Interviewer: The target is a type II toxin-antitoxin system YafO family toxin from Vibrionales.

Target sequence: MHQISFSPRFEKEVESLGHSLDAVKVHLELHLDAIGTGEMPVPYLGKTDAFHFPQAVVDADLSKIHVFDPTCTNFTKADQDSWKSATNLRGRTSDTYLVYTKDYFNEHHCYFVGMISPAHTKCDVRKSGMSWFGPLVDEANKFNGIQ

Starting minibinder: MDEEFQAFYFELYALFRAVRTGRAPESREEIRARILVYIRLYKRYYREFRGRGDMFVDLYLDQAARMLRELYRRYFGSDDADEVLRV

Backbone model:
């Protein structure tokens, strides 16, 4: 059973998901508990994966959840149709990420540090440097006591 | 999003999961009756909310329809699931 907590930044950003903070916590618990089971209980939550670079992001143990976000201009109608027809979480891809880290002492405790959209450009450090990741890394490291 | 609609969705999901995992405690006839009630509710929520500009409602309705189609086929042994679910 996963436990969910939010950074102050994430609390402000998550209001864009059209659900209360309490509802989003329940949705994220259900989603994370379902990974590896073949179930997709929450229709707007999708592909879930760790970041594999840059090293600072990997060291902060950051992971992402793709979100169905029709306000993102890079998430086209064709992408939305593909999301709706996907038969597994890996097929639910988008350009809006919810970013979280895991509690070092309790890997089922997930701390959400922010949202990134459009994600592929902002997460490309060759284009953006660490301007979008830096605050999220700092928040994750603060949460885990690694400052 | 409407709280009654969300409750409907997650109650349907709970039944769907209980059936798929073999943990539904109800009799086959009780489950069939629940499926028919949920189909009626699905149609009501579809008419009320579909296409009304809510960001996620259409996703929830589409997923509900998939779960109901699978449940209906499983418990009624019928190729008319799409017709039964048509609004």
């Amino acid at each position: 059973m996963h436990q969910i907590s939010f950074s102050p930044r994430f609390e402000k950003e998550v209001e864009s998901l059209g659900h209360s903070l309490d509802a989003v916590k329940v949705h994220l618990e259900l989603h994370l508990d379902a990974i590896g089971t073949g179930e997709m209980p929450v229709p707007y939550l999708g592909k879930t994966d760790a970041f594999h670079f840059p090293q600072a992001v990997v060291d902060a143990d950051l992971s992402k959840i793709h979100v169905f976000d029709p306000t993102c201009t890079n998430f086209t109608k064709a992408d939305q149709d593909s999301w709706k027809s996907a038969t597994n979480l890996r097929g639910r891809t988008s350009d809006t990420y919810l970013v979280y880290t895991k509690d070092y002492f309790n890997e089922h405790h997930c701390y959400f540090v922010g949202m990134i959209s459009p994600a592929h450009t902002k997460c490309d450090v060759r284009k953006s440097g660490m301007s979008w990741f830096g605050p999220l890394v700092d928040e994750a490291n603060k949460f885990n006591g690694i400052q | 999003m409407d709280e009654e609609f969300q409750a409907f969705y997650f109650e349907l999901y709970a039944l769907f999961r209980a059936v798929r995992t073999g943990r539904a405690p109800e009799s086959r006839e009780e489950i069939r009756a629940r499926i028919l009630v949920y189909i009626r509710l699905y149609k009501r929520y579809y008419r009320e909310f579909r296409g009304r500009g809510d960001m996620f409602v259409d996703l929830y309705l589409d997923q509900a329809a998939r779960m109901l189609r699978e449940l209906y086929r499983r418990y009624f042994g019928s190729d008319d699931a799409d017709e039964v679910l048509r609004v």

Designer: Every structure here, and every gain, loss or lack of change, is a computational estimate rather than a measurement.

Interviewer: The first variant combines R17→K in the binder's first helix with Y60→F in its third. R17 has no steady target contact, while Y60 rests against the target's H19, P43 and Y44. What happens?

Designer: Predicted affinity is higher, so this becomes the incumbent, the design to beat. K17 lies against target E39, which also gains a hydrogen bond from binder Y13. F60 keeps P43 and Y44. Lysine suits an acidic neighbor, and dropping a hydroxyl may suit the nonpolar proline, but their effects cannot be separated.

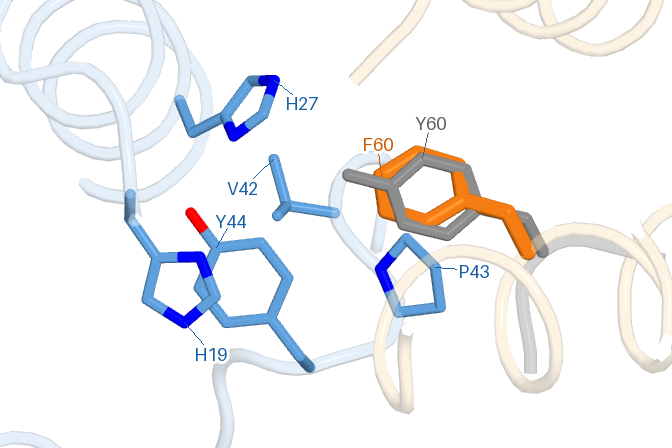
Y60→F near target H19, H27, P43 and Y44, with the old side chain gray, the new one orange and target residues blue. In every panel, a dashed line is a polar contact in that particular model; the text follows the consensus of the predictions, so the two can differ.

Interviewer: Binder L59, in the third helix, touches target P43, Y44, F68 and K84. What about L59→M?

Designer: Predicted affinity is about the same, and the incumbent stays. Methionine keeps P43, Y44 and F68 but loses K84, while binder M55 picks up F68. Either hydrophobic chain seems to serve against these rings.

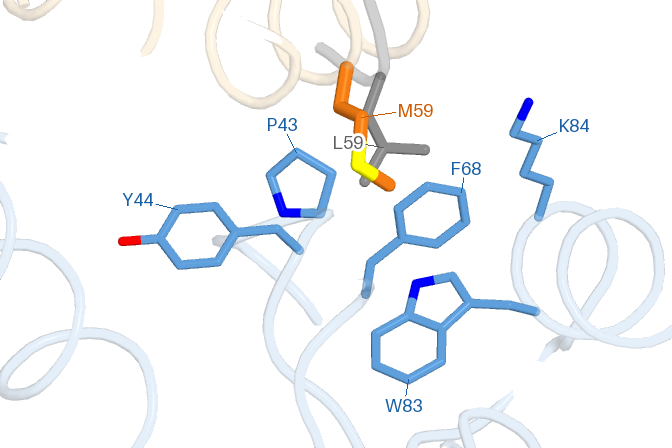
L59→M beside target P43, Y44, F68 and K84.

Interviewer: Suppose L59→M comes with R66→K, further along that helix, where the arginine only grazes target K84?

Designer: The pair is predicted to improve binding, and both carry forward. M59 sits as it does alone, and K66 also just brushes K84. Since L59→M alone is neutral, the gain probably comes from the lysine or the combination, though the contacts don't explain it.

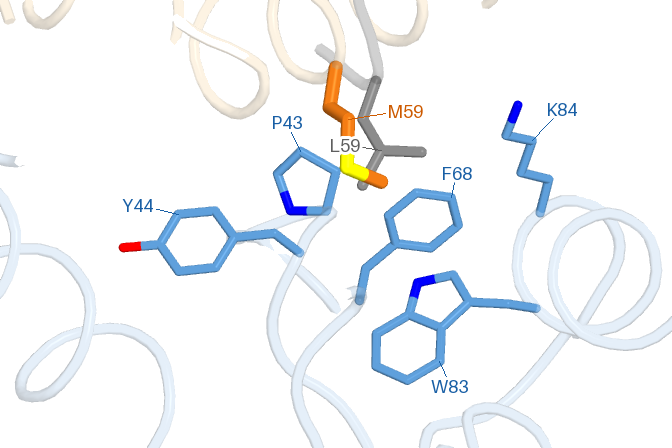
L59→M, here in the double variant, with target P43, Y44, F68 and K84.

Interviewer: Next are Y13→E and F60→M. Y13, in the first helix, hydrogen-bonds to target E39 and the M40 backbone and lies against M40 and P41. F60 now touches target H27, P43 and Y44.

Designer: This variant is predicted to bind far worse. E13 loses those hydrogen bonds and puts a negative charge near E39, while M60 retains only P43. Repulsion and thinner packing could both contribute.

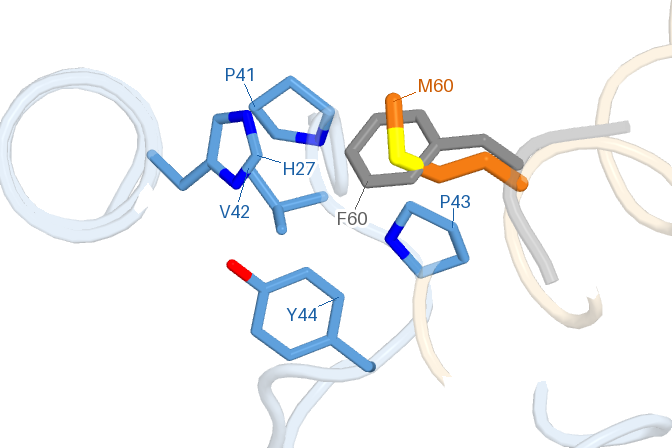
F60→M among target H27, P41, V42, P43 and Y44.

Interviewer: How about K17→N with M59→F? The lysine leans on target E39, and the methionine on target P43, Y44 and F68.

Designer: They are expected to reduce affinity sharply. N17 hydrogen-bonds to E39, and F59 adds K84 to the methionine's partners. However, E39 loses its hydrogen bond from binder Y13 and its salt bridge with binder R20. Removing a positive charge there may be costly, or the rigid ring may fit poorly at 59.

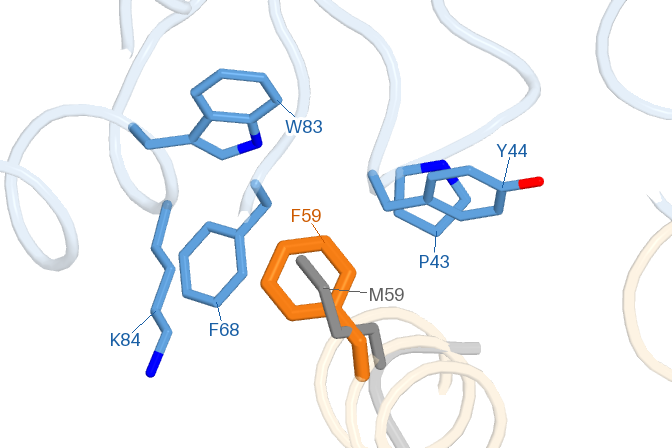
M59→F next to target P43, Y44, F68 and K84.

Interviewer: Binder Q6, in the first helix, hydrogen-bonds to target H27, and K66 scarcely reaches target K84. What do Q6→H and K66→W do?

Designer: By the model, the result is much less likely to bind. H6 still hydrogen-bonds to H27, but binder M1 loses its contact there, and W66 finds no steady partner. These modest shifts don't account for so large a drop, and neither replacement can be singled out.

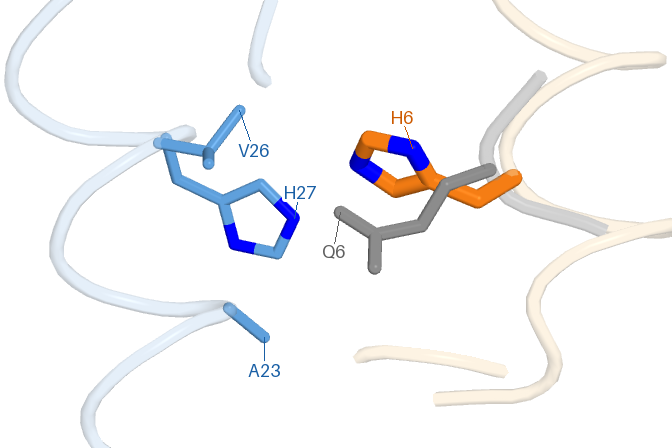
Q6→H with target A23, V26 and H27.

Interviewer: And F60→V alone, replacing the ring that meets target H27, P43 and Y44?

Designer: Predicted affinity is much lower. Valine touches only P43. It is hydrophobic too, but apparently too short to span this surface, and it favors a helix less.

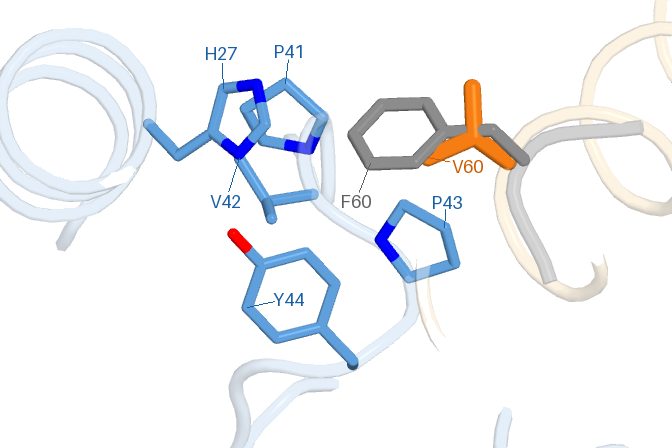
F60→V facing target H27, P43 and Y44.

Interviewer: Take M59→D with K66→Y. Again, M59 covers target P43, Y44 and F68, with K66 at the fringe of target K84.

Designer: Together they are predicted to impair binding severely. D59 keeps Y44 and F68 but loses P43, and Y66 makes no lasting contact. Binder D62 gains a salt bridge to K84, while binder R20 loses its bridge to target E39. Placing a carboxylate against aromatic rings plausibly costs hydration without repaying it, though the tyrosine may share responsibility.

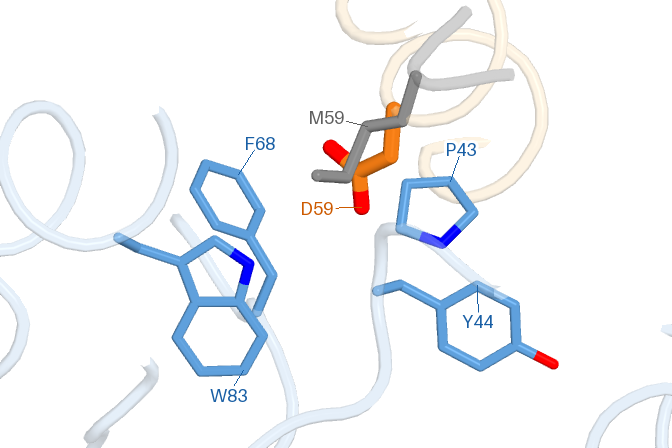
M59→D beside target P43, Y44, F68 and W83.

Interviewer: What if the neighbors change together, M59→Q and F60→I? Both touch target P43 and Y44, with M59 also on F68 and F60 on H27.

Designer: Predicted affinity hardly moves, so the incumbent remains. Q59 keeps the methionine's partners and adds a hydrogen bond to the P43 backbone. I60 holds P43 and Y44 but not H27. Binder D54 gains a hydrogen bond to target H19, while binder Y13 and R20 lose their bonds to target E39. Gains may offset losses, and evidently a ring at 60 is not indispensable in this pairing.

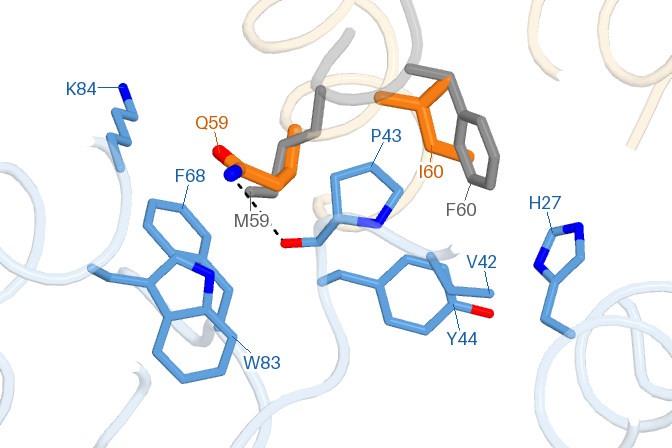
M59→Q and F60→I with target H27, P43, Y44 and F68.

Interviewer: Now Y9→F and F56→M. Y9, in the first helix, lightly touches target P41 and P43. F56, in the third, sits against target H19 and Y44.

Designer: Predicted affinity is far lower. F9 skims only P41, M56 keeps H19 and Y44, and binder M1 slips off target H27. The contacts say little about why. A flat ring may fit those aromatic neighbors better than methionine, or the lost hydroxyl may matter, since Y9 hydrogen-bonds to the P41 backbone in the starting design.

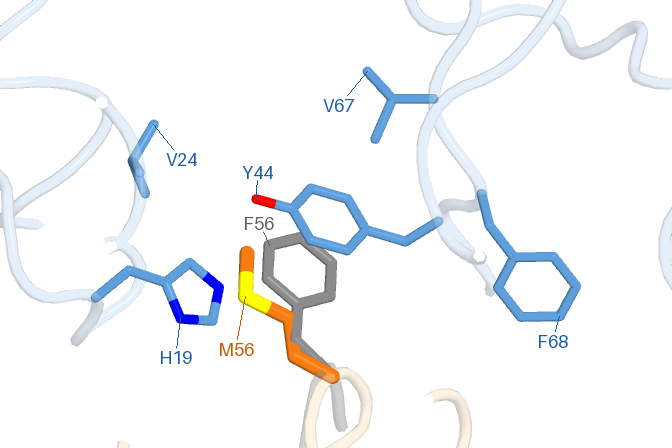
F56→M near target H19, Y44, V67 and F68.

Interviewer: Binder M55, in the third helix, lies against target F68 and P70. How does M55→V fare?

Designer: It is expected to enhance affinity and becomes the incumbent. Valine touches the same residues, so no new partner explains the gain. Perhaps a compact side chain covers this patch with less flexibility to give up on binding.

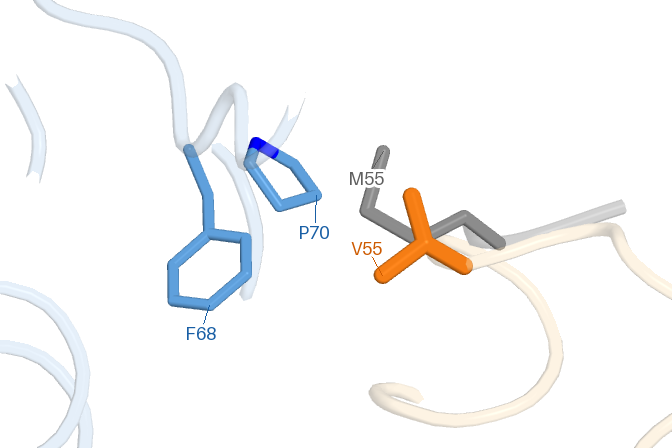
M55→V against target F68 and P70.

Interviewer: In this incumbent, F56 meets target H19, Y44 and V67. What comes of F56→E?

Designer: The model makes it less likely to bind. Glutamate stays against H19 and Y44 but loses V67. A charged group is probably a poor substitute for a broad nonpolar ring here.

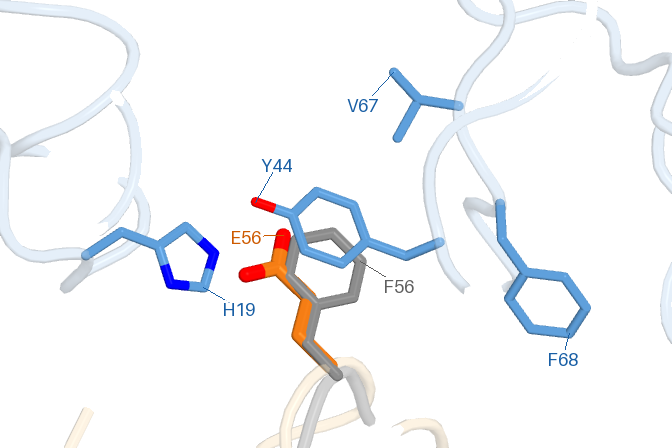
F56→E with target H19, Y44, V67 and F68.

Interviewer: Binder F10, in the first helix, nestles among target H27, L30, P41 and V42. What about F10→S?

Designer: That is predicted to impair binding. Serine has no steady target contact. Binder Y13 picks up L30 but gives up its hydrogen bonds to target E39 and M40. The phenylalanine likely both fills a hydrophobic patch and helps position that tyrosine.

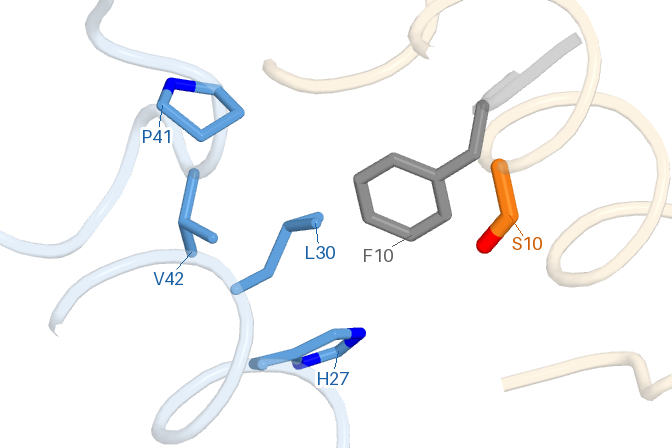
F10→S amid target H27, L30, P41 and V42.

Interviewer: And Q6→L, where the glutamine hydrogen-bonds to target H27?

Designer: It is predicted to bind much worse. Leucine touches H27 but cannot hydrogen-bond through its side chain. Binder M1 also loses H27, F10 loses target P41, and Y13 loses its bond to the target's M40 backbone. Glutamine may therefore help seat the whole helix. A hydrogen bond alone may not suffice, since the histidine variant keeps one and also falls, albeit with a second replacement.

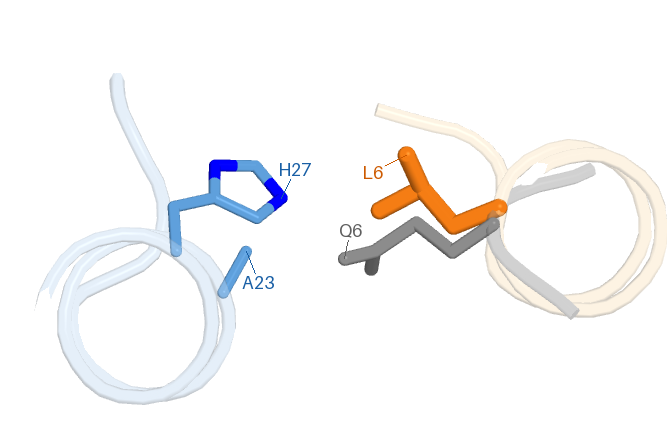
Q6→L beside target A23 and H27.

Interviewer: Consider M59→L with F60→W. The old pair shares target P43 and Y44, and reaches F68 from 59 and H27 from 60.

Designer: Predicted affinity is lower. Both keep their partners, and L59 adds target K84, but binder M1, F10 and V55 lose target H27, P41 and F68, respectively. Leucine and methionine are interchangeable in an earlier background, so tryptophan is the likelier cause, perhaps because its bulk displaces nearby packing.

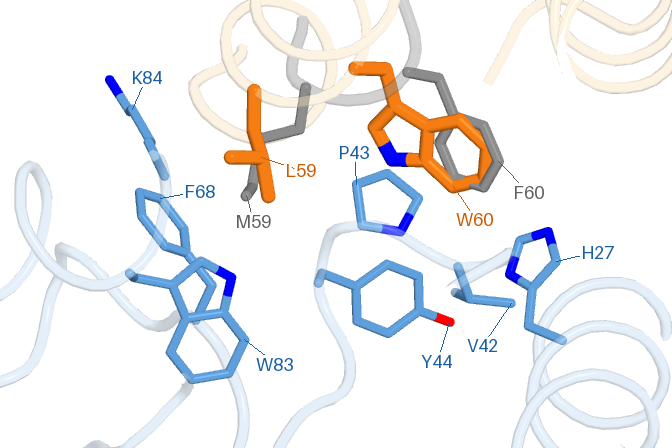
M59→L and F60→W with target H27, P43, Y44, F68 and K84.

Interviewer: Binder M1, in the loop at the start of the chain, touches target H27. What does M1→Y bring?

Designer: It is expected to reduce affinity. Tyrosine keeps H27 and adds target A23, so the contacts offer no clear reason. Touching more of the target does not guarantee a better fit.

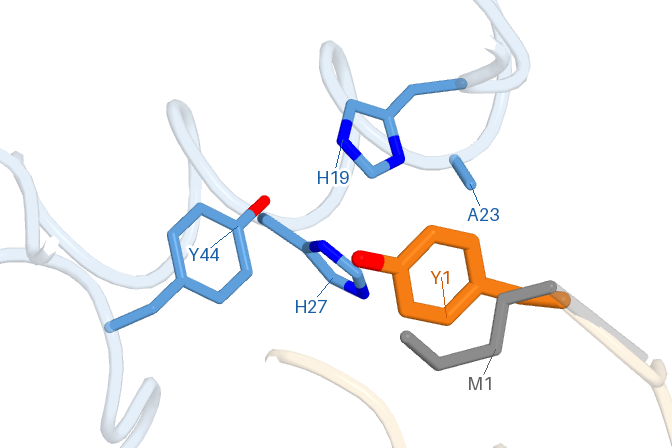
M1→Y near target H19, A23 and H27.

Interviewer: What about Y13→D with F60→L? The tyrosine bonds to target E39 and the M40 backbone and covers P41, while the phenylalanine spans target H27, P43 and Y44.

Designer: This variant is far less likely to bind, by the model. D13 loses the hydrogen bonds and hardly reaches P41. L60 keeps P43 and Y44 but not H27, and binder K66 loses the bond it makes to the target's K84 backbone in the incumbent. Isoleucine at 60 has the same partners in a neutral variant, which hints that losing Y13 matters more, without isolating it.

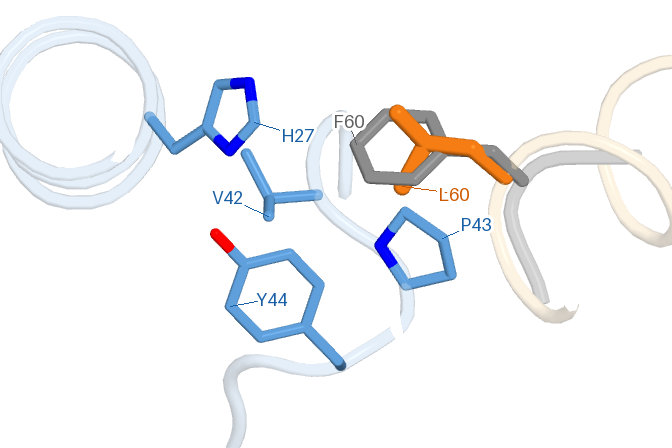
F60→L with target H27, V42, P43 and Y44.

Interviewer: Which design comes out best overall?

Designer: The incumbent carrying R17→K, M55→V, L59→M, Y60→F and R66→K. It is predicted to bind far better than the start, and its modelled interface is confident.

Final sequence: MDEEFQAFYFELYALFKAVRTGRAPESREEIRARILVYIRLYKRYYREFRGRGDVFVDMFLDQAAKMLRELYRRYFGSDDADEVLRV

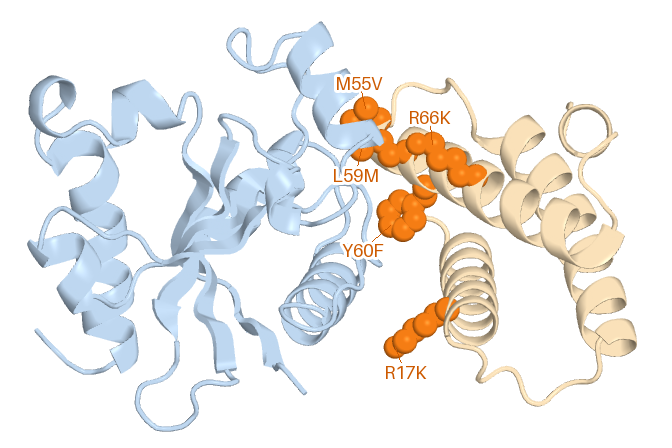
The whole final complex, with the target pale blue, the binder pale orange and side chains that differ from the start as orange spheres.

Interviewer: So what does this target want from a binder?

Designer: The predictions favor nonpolar packing around its P41 to Y44 loop, flanked by polar contacts. On the binder's first helix, they favor glutamine at 6 to hydrogen-bond with target H27, and phenylalanine at 10 against target H27, L30, P41 and V42. Tyrosine at 13 and positive charges at 17 and 20 complement target E39, though none is tested alone.

On the third helix, they favor compact valine at 55 against target F68 and P70, and phenylalanine at 56 against target H19, Y44 and V67. Position 59 takes methionine or leucine over target P43, Y44 and F68, with phenylalanine beside it at 60. Glutamine and isoleucine are tolerated there as a pair. Lysine is the favored choice at 66, near target K84.

The predictions argue against leucine at 6, serine at 10, valine at 60, glutamate at 56 and tyrosine at 1. With less certainty, because these come from paired replacements, they also disfavor acids at 13 or 59, tryptophan at 60 and aromatic rings at 66.